# Side-chain edits in a minibinder against a Colwellia OmpR/PhoB-type domain

The target is an OmpR/PhoB-type domain-containing protein from Colwellia.

Target sequence: MLISDKIIIADVEIFPGSREVYCCNRLVTLTGLEFNLLWLLMSDFPQLVTRESIAEHIFKRSLVESNRSINMHISAIRKKLLVNTDKSRIKTFRGEGYVF

Starting binder sequence: SIREAFVAYHYNRFARYINQAFYRIIEAIAGREEEDSPLRRRRYRALARIKKRLLRAELRRARRIARHLA

Here is the predicted structure of the unmutated complex.
Amino acid sequence: MLISDKIIIADVEIFPGSREVYCCNRLVTLTGLEFNLLWLLMSDFPQLVTRESIAEHIFKRSLVESNRSINMHISAIRKKLLVNTDKSRIKTFRGEGYVF
Amino acid sequence: SIREAFVAYHYNRFARYINQAFYRIIEAIAGREEEDSPLRRRRYRALARIKKRLLRAELRRARRIARHLA
């Protein structure tokens, strides 16, 4: 069983055990689904995570049912990670998915 | 177990090292190219494949060494 107590990419740290996220050494408050989505993206870095995969693993629904929810959650995470910086962390691959 | 702890420690330490190295590579290249291009997509795929191969190799190495622990 390979369990990490944290994932760190650049200045973003995610702690699955405590479900905390820090950006630029400051706590970032995410909802449960926002946290799970960010965790998936950071775990798969630098692999692109497809919208289909997000729908299945995060929302437990078809892509059609999840489209708006995916957009809303990605937007929310982006805004929360930009509070302390002007650099976007999550990159969009239009029509395909996202990569951290 | 001691073996599992050994393997997890080395795997995760190596994964963190790889993540930071790859982030630096992406940052160095991204500053010179368009954000959403076919070339950028190809680079991400290539880095993802390389990361998987390196992590798989580290897992095998750590397990091989761990077999000699108690």
């Amino acid at each position: 069983m390979l369990i990490s107590d944290k994932i760190i990419i650049a200045d973003v740290e995610i702690f699955p055990g405590s479900r905390e996220v820090y950006c630029c050494n400051r706590l970032v408050t995410l909802t449960g689904l926002e946290f799970n989505l960010l965790w998936l993206l950071m775990s798969d870095f630098p692999q692109l995570v497809t919208r289909e995969s997000i729908a299945e693993h995060i929302f437990k629904r078809s892509l059609v049912e999840s489209n708006r929810s995916i957009n809303m959650h990605i937007s929310a995470i982006r805004k929360k990670l930009l509070v302390n910086t002007d650099k976007s962390r999550i990159k969009t691959f239009r029509g395909e998915g996202y990569v951290f | 177990s001691i073996r599992e702890a050994f393997v997890a420690y080395h795997y995760n330490r190596f994964a963190r090292y790889i993540n930071q190295a790859f982030y630096r590579i992406i940052e160095a290249i991204a500053g010179r190219e368009e954000e959403d291009s076919p070339l950028r997509r190809r680079r991400y795929r290539a880095l993802a494949r390389i990361k998987k191969r390196l992590l798989r190799a580290e897992l095998r190495r750590a397990r091989r060494i761990a077999r000699h622990l108690a």

All structures and effects on binding described here are computational predictions, not measurements.

## The two binder helices

Is this binder improved by K52E?

Result: It appears not; predicted binding worsens. Neither lysine nor glutamate at this helix 2 position holds a steady contact with the target. The charge reversal may matter, but the contacts do not explain the loss.

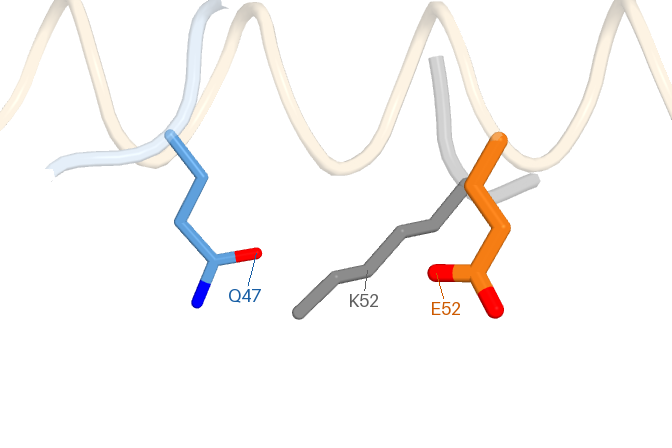
K52E near target Q47, with the old side chain in gray, the new one in orange and target residues in blue. Only one of the repeated predictions is pictured each time, with dashes for its possible hydrogen bonds; the discussion ignores those that don't recur across predictions.

Does the I26N variant outperform the best design so far at binding?

Result: No, the two are predicted to perform alike, so the starting design stays. Binder I26, in helix 1, rests against target F45, whereas asparagine only grazes F45 and P46. Binder L47 gains packing on target P46, which may compensate.

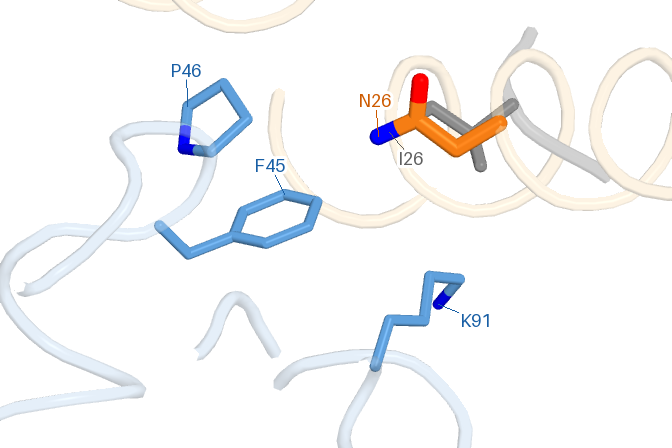
I26N with target F45, P46 and K91.

What happens to affinity for the target when Y23I is introduced?

Result: Predicted affinity falls sharply. Binder Y23, in helix 1, lies against target I9 and A10, and with isoleucine the binder cannot be placed confidently. A short, branched side chain probably cannot cover this surface as the ring does.

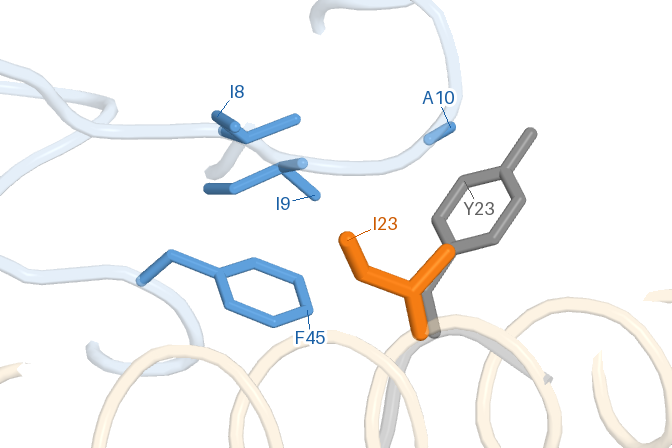
Y23I laid onto the earlier design's pose, with target I8, I9, A10 and F45.

Does A15R disrupt the binder's association with the target?

Result: No, modelled association is promoted, and A15R is carried forward. Alanine at this helix 1 position has no lasting partner, while the longer arginine brushes target L2, D5, K6 and I7. Binder N12 also gains packing against target D5. That packing, or a positive charge near the acidic D5, may account for the gain, though the arginine forms no salt bridge.

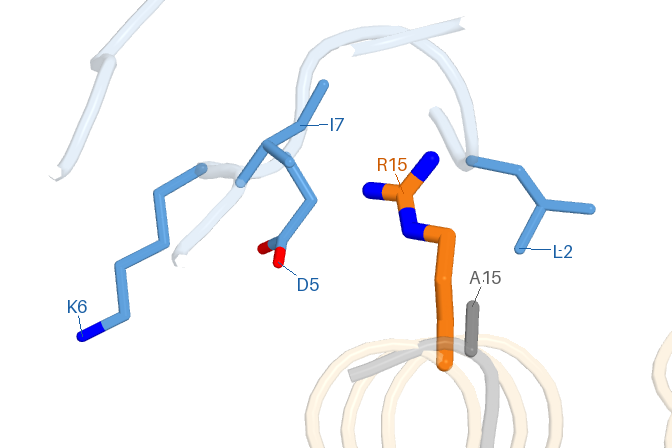
A15R with target L2, D5, K6 and I7.

Would N12Y be a step backward for this binder?

Result: Yes, predicted binding worsens greatly. Binder N12, in helix 1, sits against target D5, and the tyrosine variant has no reliable binding position. The ring may be too large for this spot beside the target's N-terminal loop.

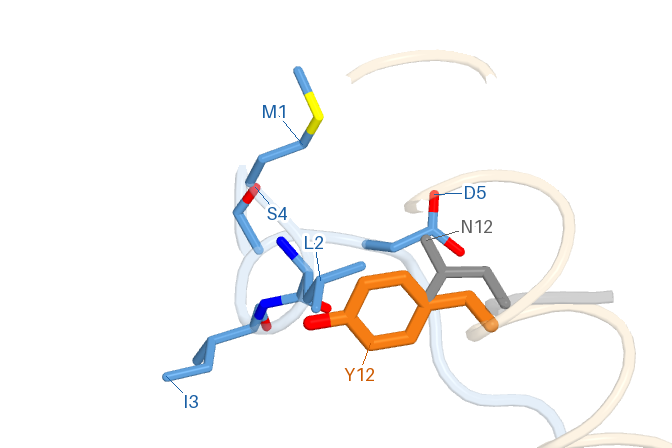
N12Y laid onto the earlier design's pose, with target M1 through D5.

Would A48Y be a gain or a loss for binding to the target?

Result: A large predicted loss. Binder A48, in helix 2, nestles against target P46 and Q47, and tyrosine leaves the arrangement of the complex uncertain. Alanine probably permits a close approach that a ring blocks.

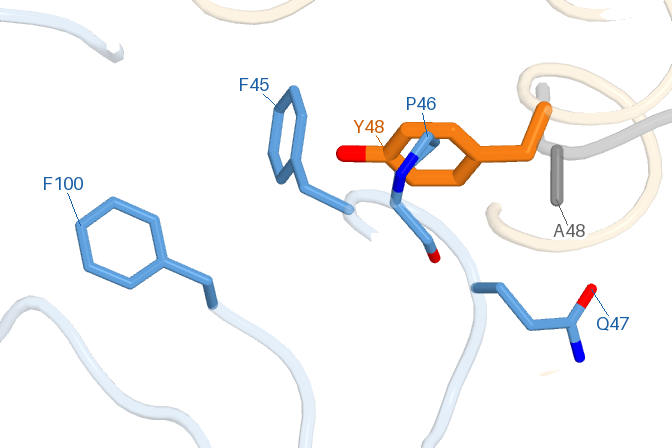
A48Y laid onto the earlier design's pose, with target F45, P46, Q47 and F100.

## Around the target's strands

Is this binder improved by R41H?

Result: It appears not; computed binding weakens. Binder R41, in helix 2, lies on target F93, hydrogen-bonds to the R94 backbone and forms a salt bridge with E96. Histidine keeps only the F93 contact, and binder R16 also loses its packing on target K6. Shorter and mostly neutral, histidine seems to lack the reach and charge for the polar links.

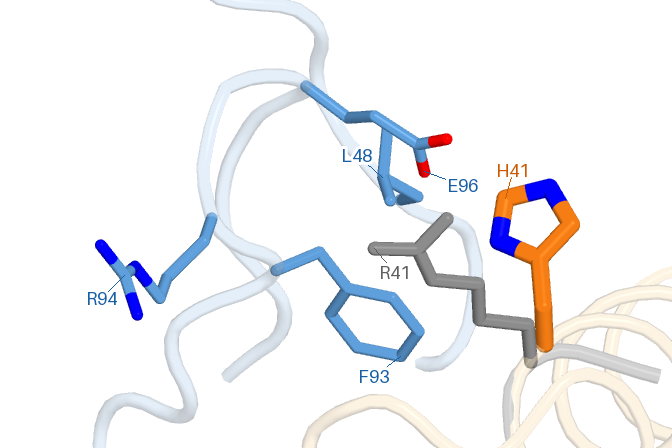
R41H with target L48, F93, R94 and E96.

Does the N12V variant outperform the best design so far?

Result: No, it is predicted to underperform by a wide margin. Asparagine meets target D5, but with valine no dependable pose emerges. Valine is close to asparagine in size, so bulk alone cannot explain both this result and N12Y. The position seems to need a compact polar side chain.

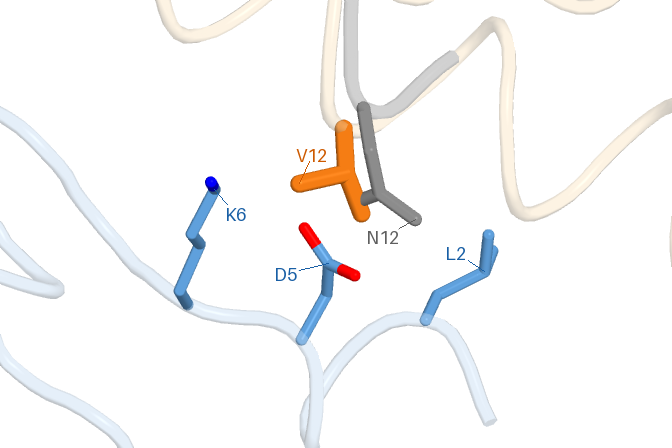
N12V laid onto the earlier design's pose, with target L2, D5 and K6.

What happens to affinity when Q20M is introduced into the binder?

Result: Predicted affinity falls. Binder Q20, in helix 1, touches target I9 and hydrogen-bonds to the A10 backbone, while methionine holds neither contact. Packing also disappears between binder R16 and target K6, and between binder D36 and target F93. The glutamine amide may help to position the helix along the target's strand.

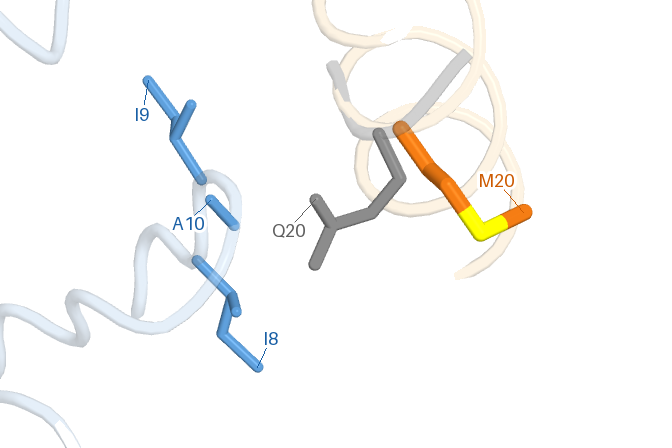
Q20M with target I8, I9 and A10.

Does Y44F disrupt the binder's association with the target?

Result: Yes, modelled association is severely disrupted. Binder Y44, in helix 2, is tucked among target P46, K91, F93 and V99, and the phenylalanine variant cannot be positioned with confidence. Only the hydroxyl is removed, which suggests a polar role that these packing contacts do not reveal.

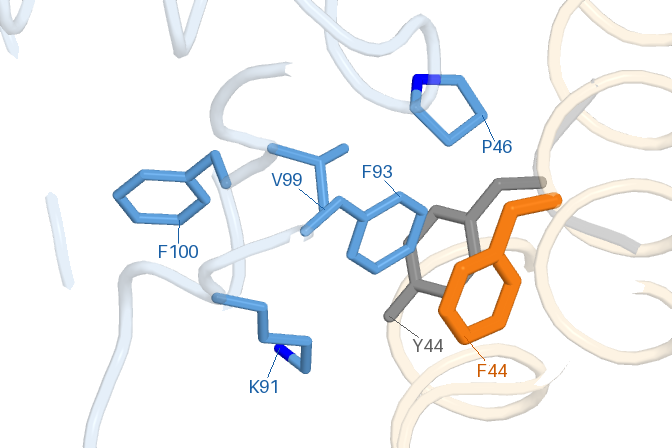
Y44F laid onto the earlier design's pose, with target P46, K91, F93, V99 and F100.

## The target loop around P46

Would L47M be a step backward for this binder?

Result: Yes, predicted binding worsens. Leucine and methionine at this helix 2 position both just skim target P46, so local contacts offer no explanation. Farther away, binder Y11 leaves target L2, and binder R16 loses its salt bridge to target D5 and its packing on K6, while sitting near that lysine's like charge. These shifts may outweigh a new hydrogen bond from binder N12 to target D5.

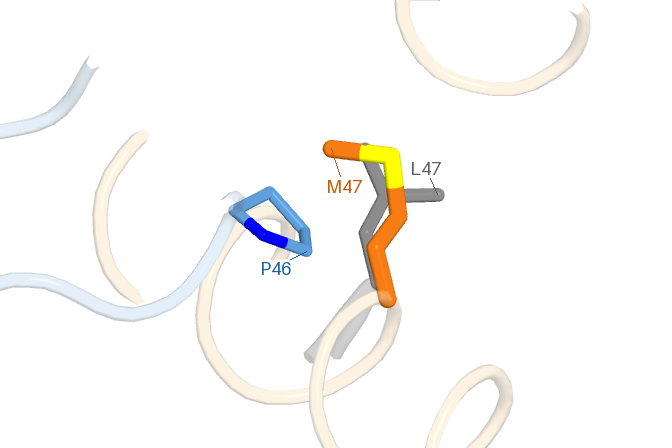
L47M with target P46.

Would K51E be a gain or a loss for binding?

Result: A large computed loss. Binder K51, in helix 2, hydrogen-bonds to the backbone of target F45. Glutamate cannot donate such a bond and instead leans on target P46. Binder N19 also loses contact with target I9. New links from binder R15 to the target S43 backbone and from binder R45 to target E96 apparently do not compensate.

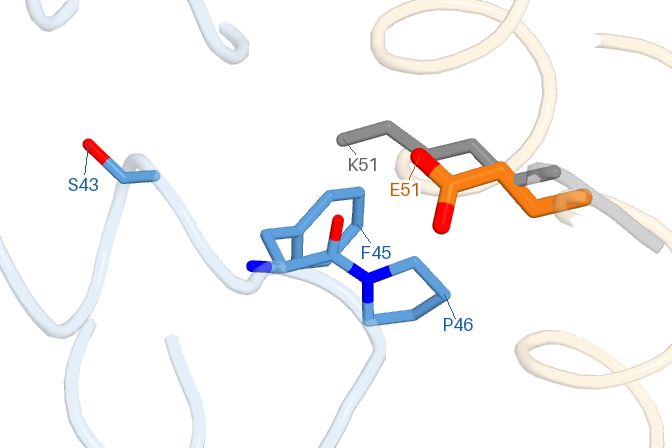
K51E with target S43, F45 and P46.

Is this binder improved by A48I?

Result: It appears not; predicted binding is far weaker. Alanine fits against target P46 and Q47, whereas isoleucine, like tyrosine, gives no trustworthy model of the complex. With both an aliphatic and an aromatic replacement faring badly, lack of room is the likely cause.

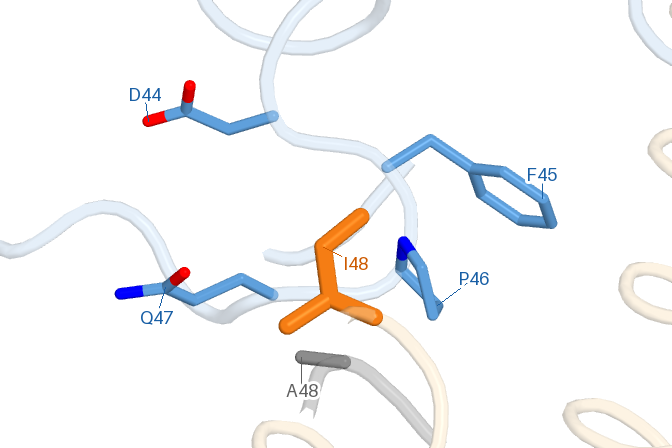
A48I laid onto the earlier design's pose, with target D44, F45, P46 and Q47.

## The binder helices and their connecting loop

Does the R16N variant outperform the best design so far at binding?

Result: Yes, it is predicted to outperform, and R16N is kept alongside A15R. Arginine at this helix 1 position forms a salt bridge with target D5 and lies against K6 and I8. Asparagine gives up the salt bridge, keeps the I8 packing and hydrogen-bonds to the backbones of target K6 and I8. Binder R15 settles onto target I7, while binder Y11 leaves target L2. A short amide seems to suit this exposed backbone better than a long, charged side chain.

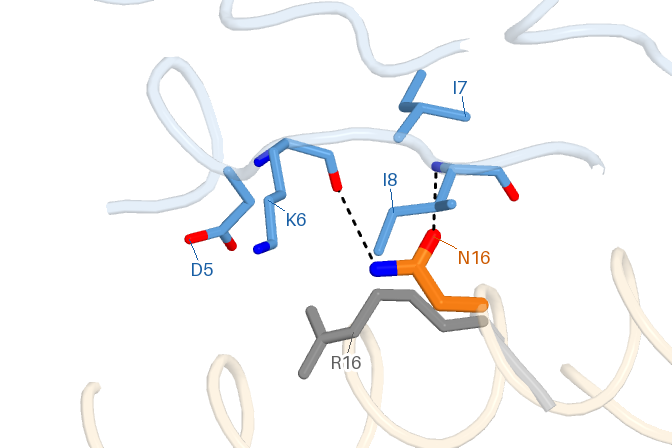
R16N with target D5, K6, I7 and I8.

What happens to affinity for the target when R43V is introduced?

Result: Predicted affinity rises, making A15R/R16N/R43V the best design so far. Neither residue at this helix 2 position steadily touches the target. Elsewhere, binder E35 gains a hydrogen bond to target T92, binder R40 packs against target K91, and binder Y44 hydrogen-bonds to the target F100 backbone. The benefit looks indirect, perhaps because removing a charge from this arginine-rich stretch lets its neighbours settle.

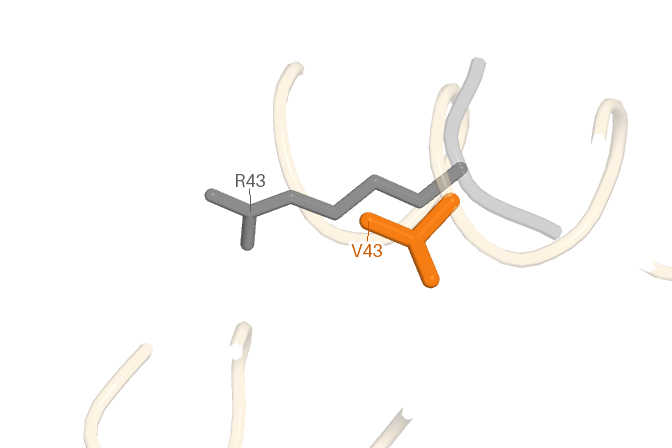
R43V, with no target residue close enough to be drawn.

Does D36W disrupt the binder's association with the target?

Result: Yes, modelled association weakens. Binder D36, in the loop, touches target F93 and R94, forming both a salt bridge and a backbone hydrogen bond with R94. Tryptophan retains only the F93 packing, and neighbouring binder E35 loses contacts with target R78, K91 and the T92 backbone. Aromatic bulk seems a poor substitute for the charge pairing.

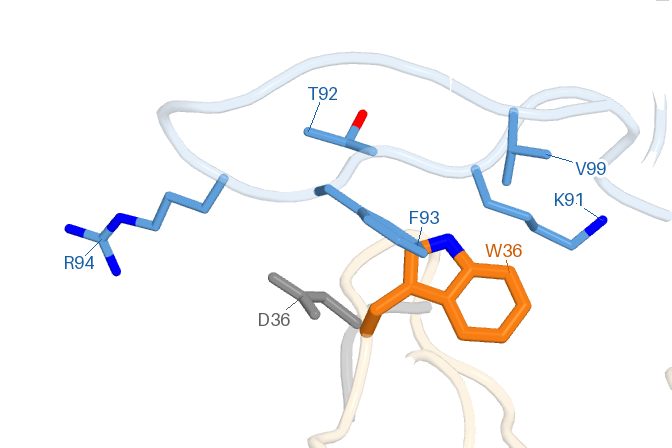
D36W with target K91, T92, F93, R94 and V99.

Would I18V be a step backward for this binder?

Result: No, in predicted binding it is more like standing still, and the edit is not kept. Neither side chain at this helix 1 position engages the target steadily, so trimming one carbon plausibly matters little.

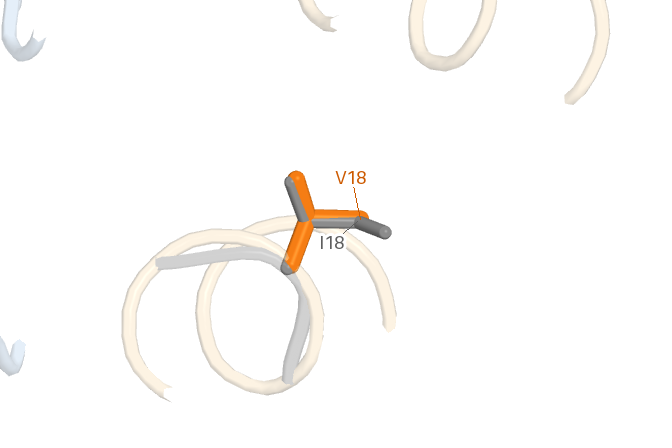
I18V, with no target residue near enough to appear.

Would E35M be a gain or a loss for binding to the target?

Result: A predicted loss. Binder E35, in the loop, forms a salt bridge with target R78, rests on K91 and T92, and hydrogen-bonds to both the side chain and backbone of T92. Methionine keeps none of this. Binder R40 and Y44 also lose packing on target K91 and F100, respectively. The carboxylate probably anchors the loop.

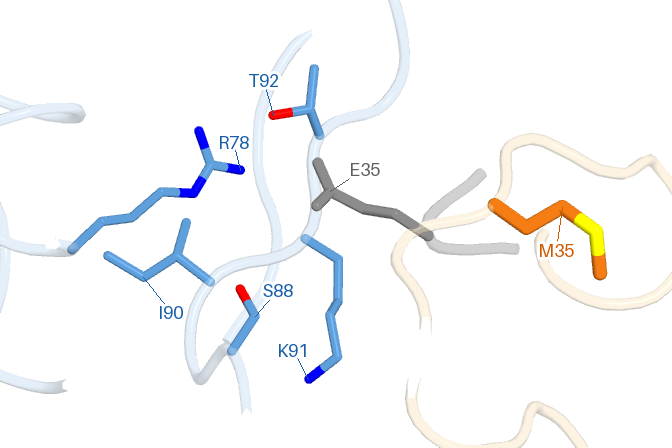
E35M with target R78, S88, I90, K91 and T92.

## The whole interface

The best design overall is A15R/R16N/R43V. Its interface is modelled with confidence, and it is predicted to bind far better than the starting design.

Final binder sequence: SIREAFVAYHYNRFRNYINQAFYRIIEAIAGREEEDSPLRRRVYRALARIKKRLLRAELRRARRIARHLA

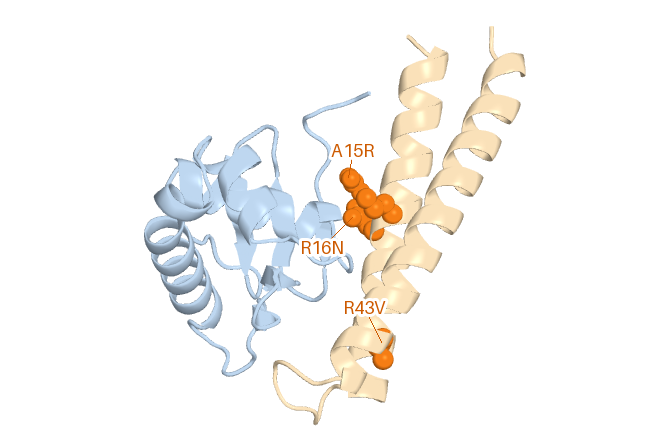
The final complex, with the target in pale blue, the binder in pale orange and the side chains changed by A15R/R16N/R43V as orange spheres.

Along binder helix 1, the predictions favor amides that meet the target's N-terminal loop and strand: N12 beside target D5, and N16 and Q20 bonding to the backbone at target K6, I8 and A10. They also favor binder R15 against target I7 and the ring of binder Y23 over target I9 and A10.

In the binder loop, they favor acidic E35 and D36, paired with target R78 and R94. In helix 2, they favor R41 reaching target E96, Y44 with its hydroxyl bonding to target K91 and the F100 backbone, a small A48 against target P46 and Q47, and K51 bonding to the target F45 backbone. Binder K52, which hydrogen-bonds to target Q47 in the final model, is preferred over glutamate. At the margins, binder V43 is preferred over arginine and L47 over methionine, while I18V and I26N are tolerated.

The predictions argue most strongly against enlarging binder A48, exchanging N12 for a hydrophobic or aromatic residue, removing the Y23 ring or the Y44 hydroxyl, and reversing the charge of K51. They also disfavor trading the polar contacts of binder Q20, E35, D36 or R41 for side chains that do not keep them.